# A minibinder against bacterial gamma-glutamylcyclotransferase

The starting design is an 83-residue helical minibinder that rests its first and third helices against the C-terminal region of the target sequence, from a bacterial gamma-glutamylcyclotransferase. All structures and binding effects described here are computed, not measured.

Target: MKYIAYGSNMVQEQMAFRCPEAKLVGTGYISGARLEFYLHATVEKTGNIYDRVPVAVWEINQRDEKNLDHYEGYPNYYTKEIWLVHMSDGSQIKGMIYLMNRIRQSPPTEGYFDGIAEAYSKLGLNAQIKTVLLPALKRSIQRGICW

Starting design: SEREIRKALIRRLFRVLRKARPFRAPAPEAAGDGDPAAAAARARYFRDPNGDYRREYRQEMYEELDELFQELDSLDVDEVDER

Computed backbone of the complex, before any changes:
């Protein structure tokens, strides 16, 4: 099955540890959504087709999915849906995505954020660090810090 | 390199975030060498019935964060080829 990663599971070394049989299919984006931090990453639909979240798409098996369910705290912390990805080669695929049961927006830890930023660089998404990751971090600070 | 500059700026940003803890500004550090400015800052902190010190502290932290975000926005990350 296809699995859509927009956060820490874009890190290839971490994904290889968690899901040893997973294979990277490629990169792409989700349309009409925005990356947000609630300590950990999630995506939110915005209704604006020009909002995009870069993703990595993995081919996973049932064992890999069970491992991911454990790490994501499914179904309590994250839930599952099937979403469409616009792949970098111009194709479209449907994949499973984890979506957070949101509680309170807050910034991520430094290590968590750095891991995602490094994954963006290694996946050829360097420009999106500036256009997607940093704005999401800024919003999580502005909305999550009690003054 | 710009990659190293970005990492340093992000590290500074998270250091500022740790200081800006959501519920309380920290008390100013004690003036071990008799620094009058540090002593005055501690006096304002402990006698802050309207929250003026806490508001000023949060404003300064927010300004530092905004400057760091502006510096990060000015970097040309496309010059770092890290495939």
């Amino acid at each position: 099955m296809k699995y859509i990663a927009y956060g820490s599971n874009m890190v290839q070394e971490q994904m290889a540890f968690r899901c040893p049989e997973a294979k990277l299919v490629g990169t792409g984006y989700i349309s009409g959504a925005r990356l947000e931090f609630y300590l950990h990453a999630t995506v939110e639909k915005t209704g604006n087709i020009y909002d995009r979240v870069p993703v990595a798409v993995w081919e996973i098996n049932q064992r890999d999915e069970k491992n991911l369910d454990h790490y994501e705290g499914y179904p309590n912390y994250y839930t599952k849906e099937i979403w469409l990805v616009h792949m970098s080669d111009g194709s479209q695929i449907k994949g499973m995505i984890y979506l957070m049961n949101r509680i309170r927006q807050s910034p991520p830890t430094e290590g968590y954020f750095d891991g995602i930023a490094e994954a963006y660089s290694k996946l050829g998404l360097n420009a999106q660090i500036k256009t997607v990751l940093l704005p999401a971090l800024k919003r999580s600070i502005q909305r999550g810090i009690c003054w | 390199s710009e990659r190293e500059i970005r990492k340093a700026l992000i590290r500074r940003l998270f250091r500022v975030l740790r200081k800006a803890r959501p519920f309380r500004a920290p008390a100013p550090e004690a003036a071990g060498d008799g620094d009058p400015a540090a002593a005055a800052a501690r006096a304002r902190y402990f006698r802050d019935p309207n929250g003026d010190y806490r508001r000023e502290y949060r404003q300064e932290m927010y300004e530092e964060l905004d400057e760091l975000f502006q510096e990060l926005d000015s970097l040309d990350v496309d010059e770092v080829d890290e495939r």

On binder helix 1, I10, L13, F14 and L17 cover a nonpolar strip formed by target F113, L137 and I141, while R3 and R18 form salt bridges with target E118 and E110. Helix 3 places F69 on the same strip, L72 on target L134, and R58 and Y62 against target W147. Each design below is made from the best design so far and compared with it.

## The rim and the W147 loop

The first design combines R3K and R58M, replacing the arginines that pair with target E118 and lie against target W147. The modelled interaction gets stronger, and both mutations are kept. K3 only grazes target S121 and N126, M58 has no lasting contact, and binder D78 now meets target A127. These contacts do not clearly explain the gain.

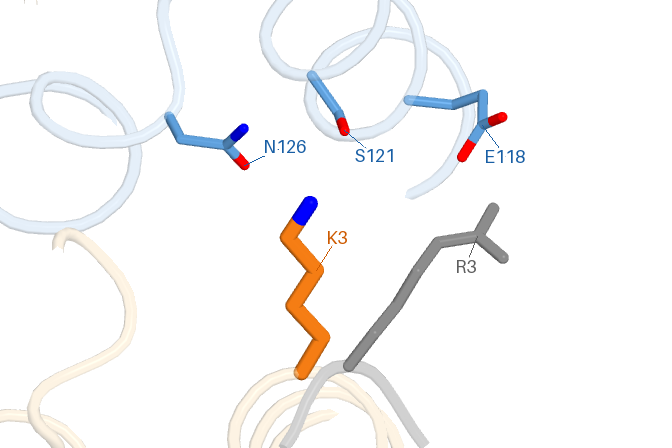
R3K near target E118, S121 and N126, with the old side chain in gray, the new one in orange and target residues in blue. The close-ups each come from a single predicted structure, whose polar contacts are dashed; the description keeps to bonds found in a majority of the models.

Y62G removes a ring that now just brushes target I141, and D73E lengthens a residue that has a backbone hydrogen bond to target K130. The predicted effect is about neutral, and neither is kept. E73 retains that bond and adds a salt bridge with target K138, while binder L65 settles on target W147. These gains may offset the missing ring, or the tyrosine may contribute little.

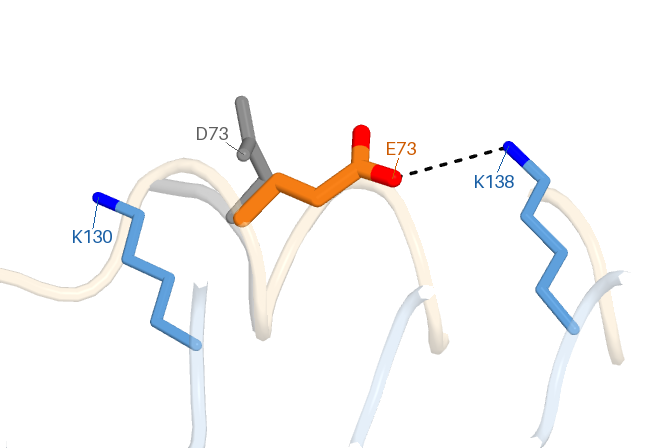
D73E with target K130 and K138.

A20I enlarges a residue with no stable target contact, and Y62F takes the hydroxyl off the ring beside target I141. This design is superior by the score and becomes the best so far. I20 lies on target I145, F62 contacts target I141, I145 and W147, and binder Q59 also reaches W147. Fuller cover of this nonpolar patch is the likely benefit, though the mutations cannot be credited separately.

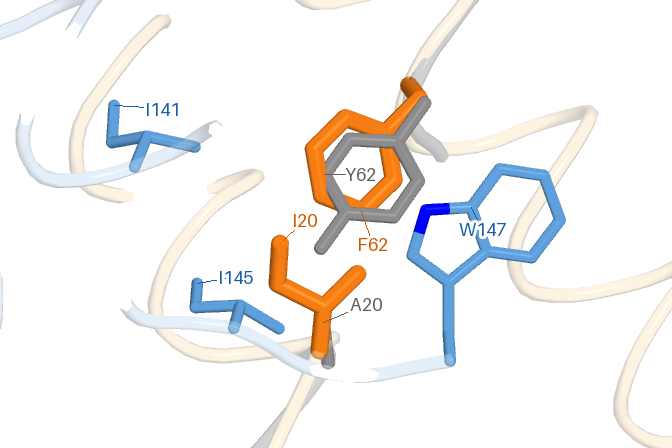
Y62F and A20I with target I141, I145 and W147.

## The face of helix 1

F14Y adds a hydroxyl to the ring lying among target T109, E110, F113 and L137, and D73N removes the charge beside target K130. The modelled interaction gets weaker. Y14 hydrogen-bonds to the backbone of target P108 but leaves F113 and L137, while N73 keeps its backbone bond. The binder shifts and its R18 loses the salt bridge to target E110. The new polar contacts probably do not repay the lost nonpolar packing.

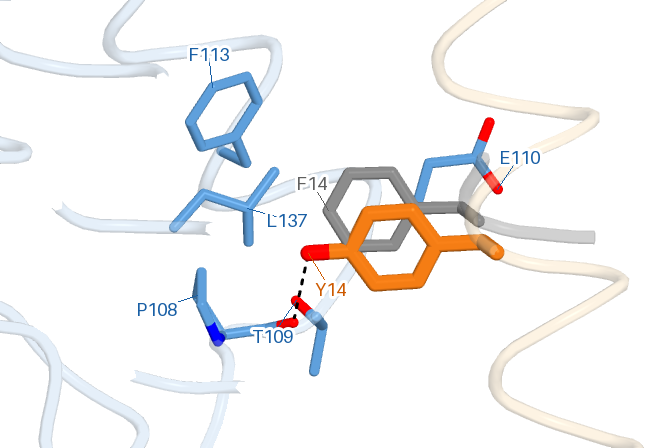
F14Y with target P108, T109, E110, F113 and L137.

F14I puts a branched aliphatic group in place of the same ring, and R6Y replaces an arginine that hydrogen-bonds to target N126 and leans on I129. The pair is predicted to be very harmful. The binder can no longer be placed reliably, so there are no new contacts to interpret. Isoleucine may be unable to cover the surface that phenylalanine does.

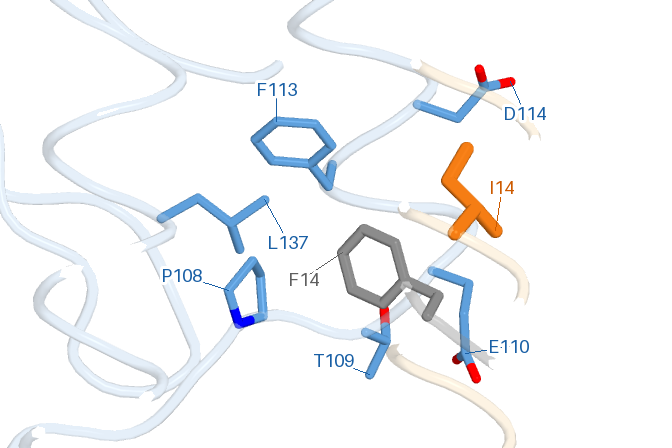
F14I with target P108, T109, E110, F113, D114 and L137.

K3L and D66N each remove a charge from a residue in marginal contact, with target S121 and K138 respectively. They are predicted to be harmless but bring no gain, and are not kept. L3 skims target N126 and N66 stays loosely beside K138, suggesting that neither charge matters much.

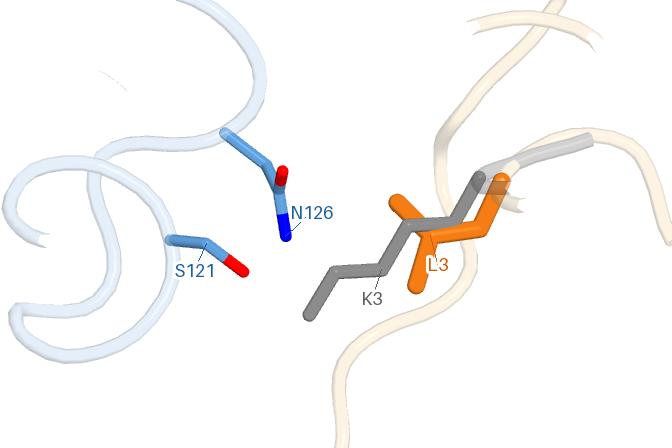
K3L with target S121 and N126.

I10A trims a side chain resting on target F113 and L134, and E79M changes one at the fringe of target N126. The design is far inferior by the score, and its binding position is uncertain. Lost hydrophobic bulk at position 10 is the likelier cause, since E79 has so little contact to lose.

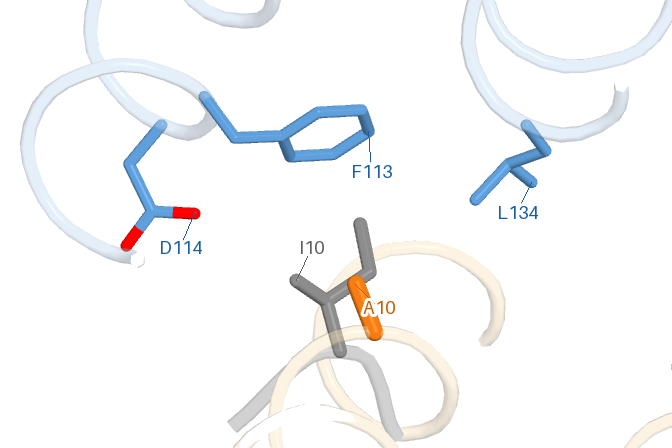
I10A with target F113, D114 and L134.

F14T makes the residue over target F113 and L137 small and polar, while I20L reshapes the one on target I145. The predicted effect is strongly negative, with no dependable model of the complex. Losing the ring is the more drastic change and probably the more costly.

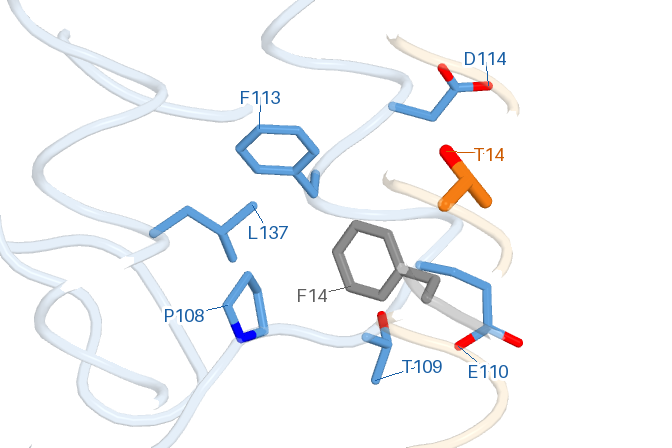
F14T with target P108, T109, E110, F113, D114 and L137.

L17Y replaces the leucine against target P107 and I141, and comes with E79M, again near target N126. The modelled interaction weakens. Y17 touches the same partners and M79 makes no regular contact, but binder R6 loses its bond to N126 and binder Q59 leaves target W147. The larger ring may disturb how the helices sit.

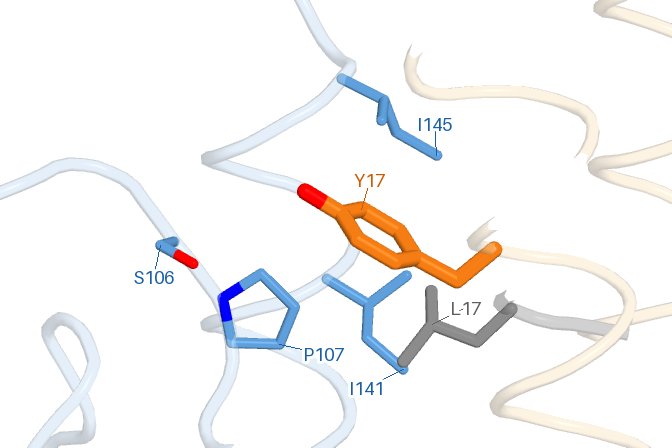
L17Y with target S106, P107, I141 and I145.

L13M and F14K change neighbours that share target L137, with F14 also covering target F113. Together they are predicted to be very harmful, and no clear binding arrangement emerges. A flexible, charged lysine is probably a poor substitute for a ring on this surface, even with target E110 nearby.

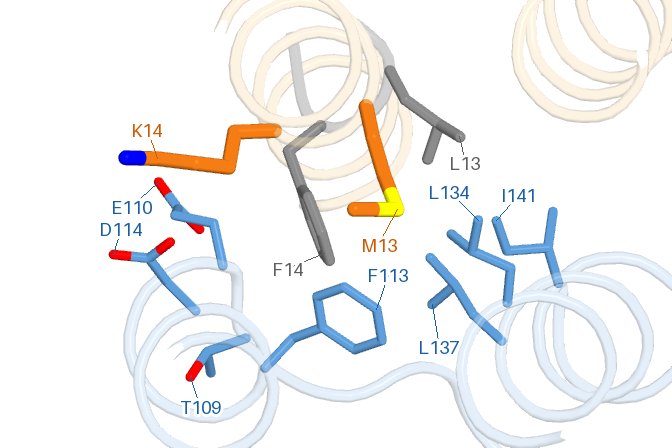
F14K and L13M with target T109, E110, F113, D114, L134, L137 and I141.

## Helix 3 and the surface around L137

I10L moves a branch in the side chain on target F113 and L134, and F69V shrinks the one spanning target L137, K138 and I141. The modelled interaction gets much weaker. L10 keeps its partners, but V69 reaches only K138, the binder shifts, and its L13 comes off L137. This points to the missing ring, without excluding a cost from I10L.

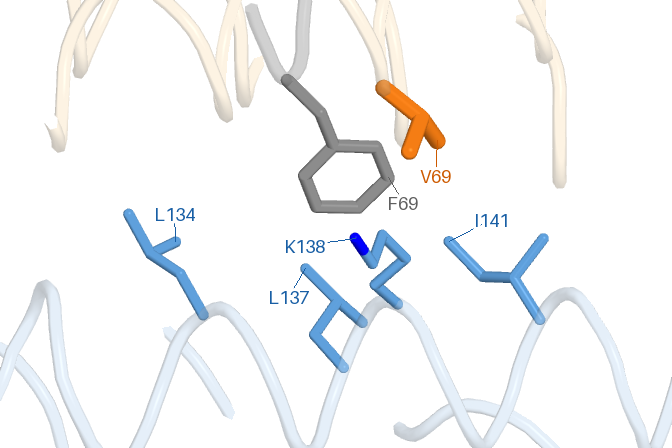
F69V with target L134, L137, K138 and I141.

K7H and D66W alter residues in light contact with target E118 and K138 respectively. The design is about level by the score and is not carried forward. H7 grazes target D114, W66 lies against target K138 and Q142, and binder R21 bonds to the backbone of target P107. Extra contact at these edges appears to add little.

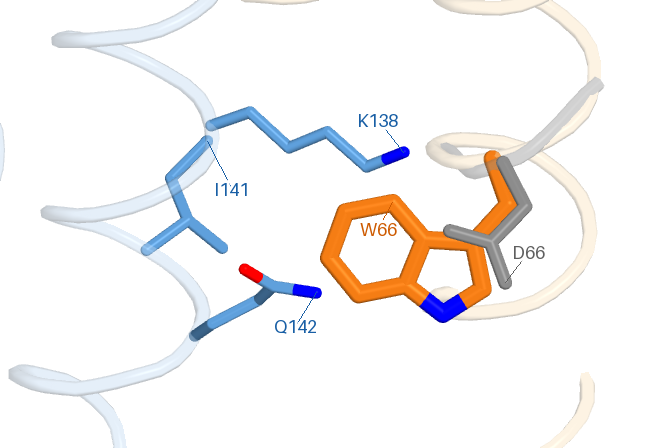
D66W with target K138, I141 and Q142.

Q59F replaces the glutamine on target W147, and F69L replaces the ring across target L137, K138 and I141. The predicted effect is negative and large. F59 finds no stable partner, L69 holds only K138, and the binder moves. Leucine, like valine, seems unable to span the site despite being hydrophobic.

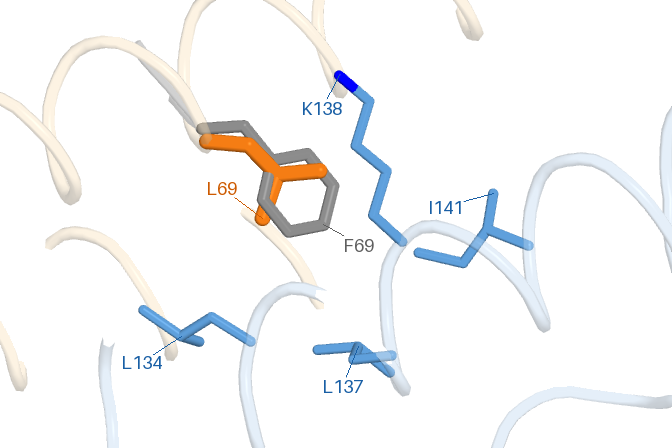
F69L with target L134, L137, K138 and I141.

L13R puts a charge where leucine meets target L137, and M58Y replaces a methionine that contacts target W147 in the best design so far. The result is far inferior by the score and has no trustworthy placement. Arginine on the nonpolar strip is a plausible cause, although the tyrosine may contribute.

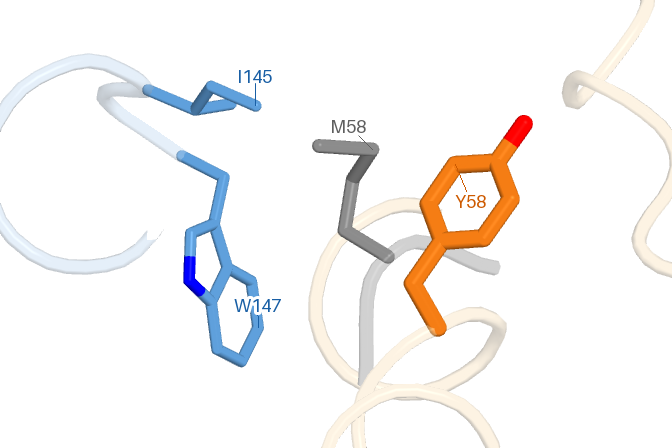
M58Y with target I145 and W147, with the variant superposed on the earlier design's pose.

L65A shortens a residue that brushes target I141, and F69T changes the ring over target L137, K138 and I141. The modelled interaction is much weaker, and the geometry of the complex is unresolved. This fits a need for a broad nonpolar side chain at position 69. Alanine may also remove a fallback, since L65 moves onto I141 in the valine and leucine designs.

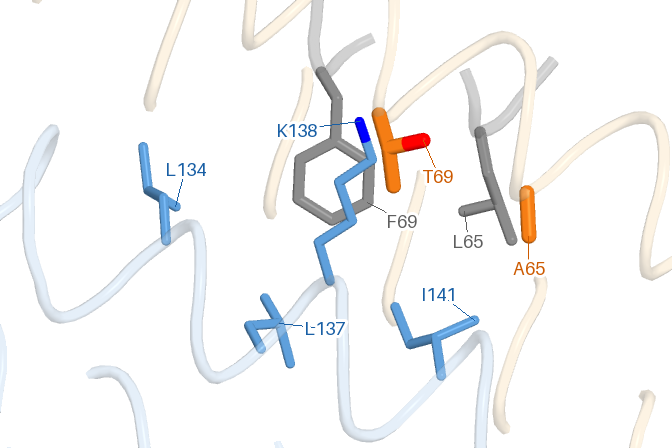
F69T and L65A with target L134, L137, K138 and I141.

## Helix 1 from the P107 loop to N126

L13M, at the contact with target L137, is now paired with F14Q, at the contact with target T109, E110, F113 and L137. The predicted effect is strongly negative, and the binder has no well-defined position. As with the other replacements of F14, the likely cost is lost packing on F113 and L137.

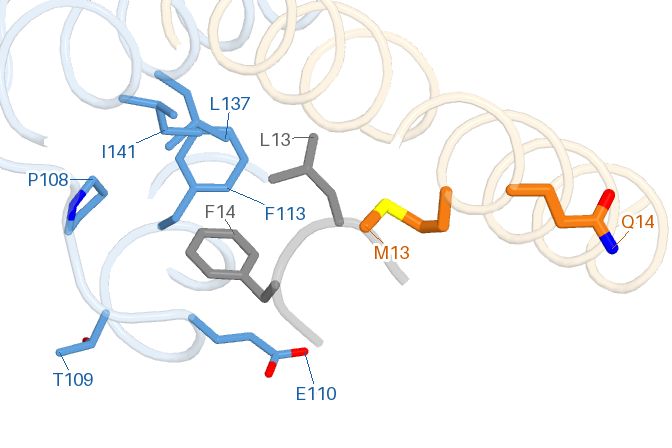
F14Q and L13M with target P108, T109, E110, F113, L137 and I141, with the variant overlaid on the earlier design's pose.

L17K introduces a charge against target P107 and I141, and R83D reverses one at the binder's C terminus, which has no persistent target contact. The pair is predicted to be very harmful. K17 still reaches both partners, but binder Q59 and F62 lose target W147, and binder F69 loses I141. As with tyrosine, a longer side chain with a polar tip may unsettle the neighbouring packing.

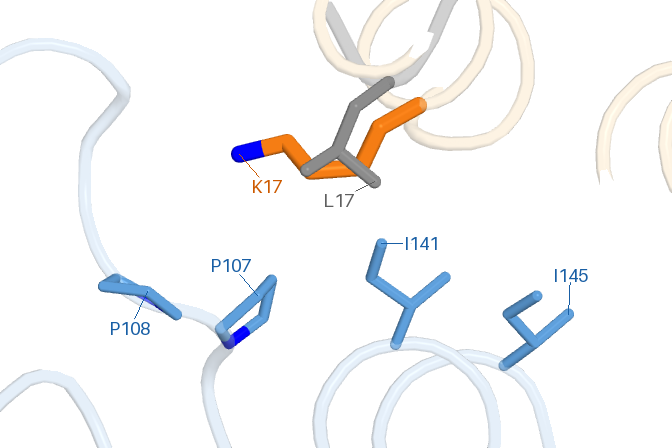
L17K with target P107, P108, I141 and I145.

R6Q replaces the arginine on target N126 and I129, and L13I reshapes the leucine on target L137. The predicted effect is positive, and both mutations are kept. Q6 only skims target I129 and L134, as I13 does L137 and I141. Elsewhere, binder K3 gains a hydrogen bond to N126 and binder R24 meets target I145. The mutated residues' own contacts do not explain the gain, which may come from a better seating of helix 1.

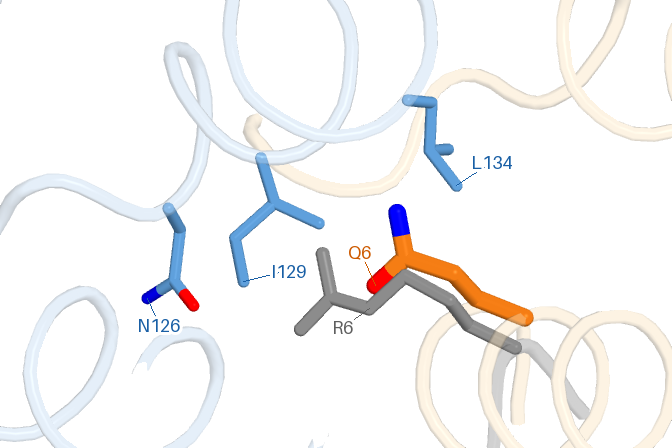
R6Q with target N126, I129 and L134.

## The whole interface

The best design overall carries R3K, R6Q, L13I, A20I, R58M and Y62F. It is far superior to the start by the score, and its interface is predicted with confidence.

Final design: SEKEIQKALIRRIFRVLRKIRPFRAPAPEAAGDGDPAAAAARARYFRDPNGDYRREYMQEMFEELDELFQELDSLDVDEVDER

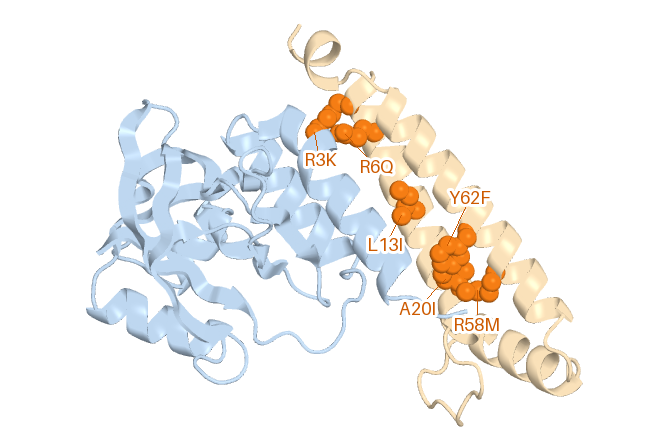
The final complex, with the target in pale blue, the binder in pale orange and side chains that differ from the start as orange spheres.

The predictions favor a binder that covers target F113, L134, L137 and I141 with well-fitted nonpolar side chains. Because the mutations come in pairs, the preference at each position is an inference. The clearest is for phenylalanine at binder positions 14 and 69, supported by medium-sized aliphatic residues at 10, 13 and 17. Isoleucine at 20 together with phenylalanine at 62 extends this cover to target I145 and W147.

Around that core, binder R18 pairs with target E110, binder K3 hydrogen-bonds to target S121 and N126, and binder D73 and L75 make backbone hydrogen bonds to target K130. Binder positions 3, 7 and 66 appear tolerant of quite different side chains. The predictions argue against replacing F14 or F69, shrinking I10, putting a charge at 13 or 17, or adding a tyrosine at 17.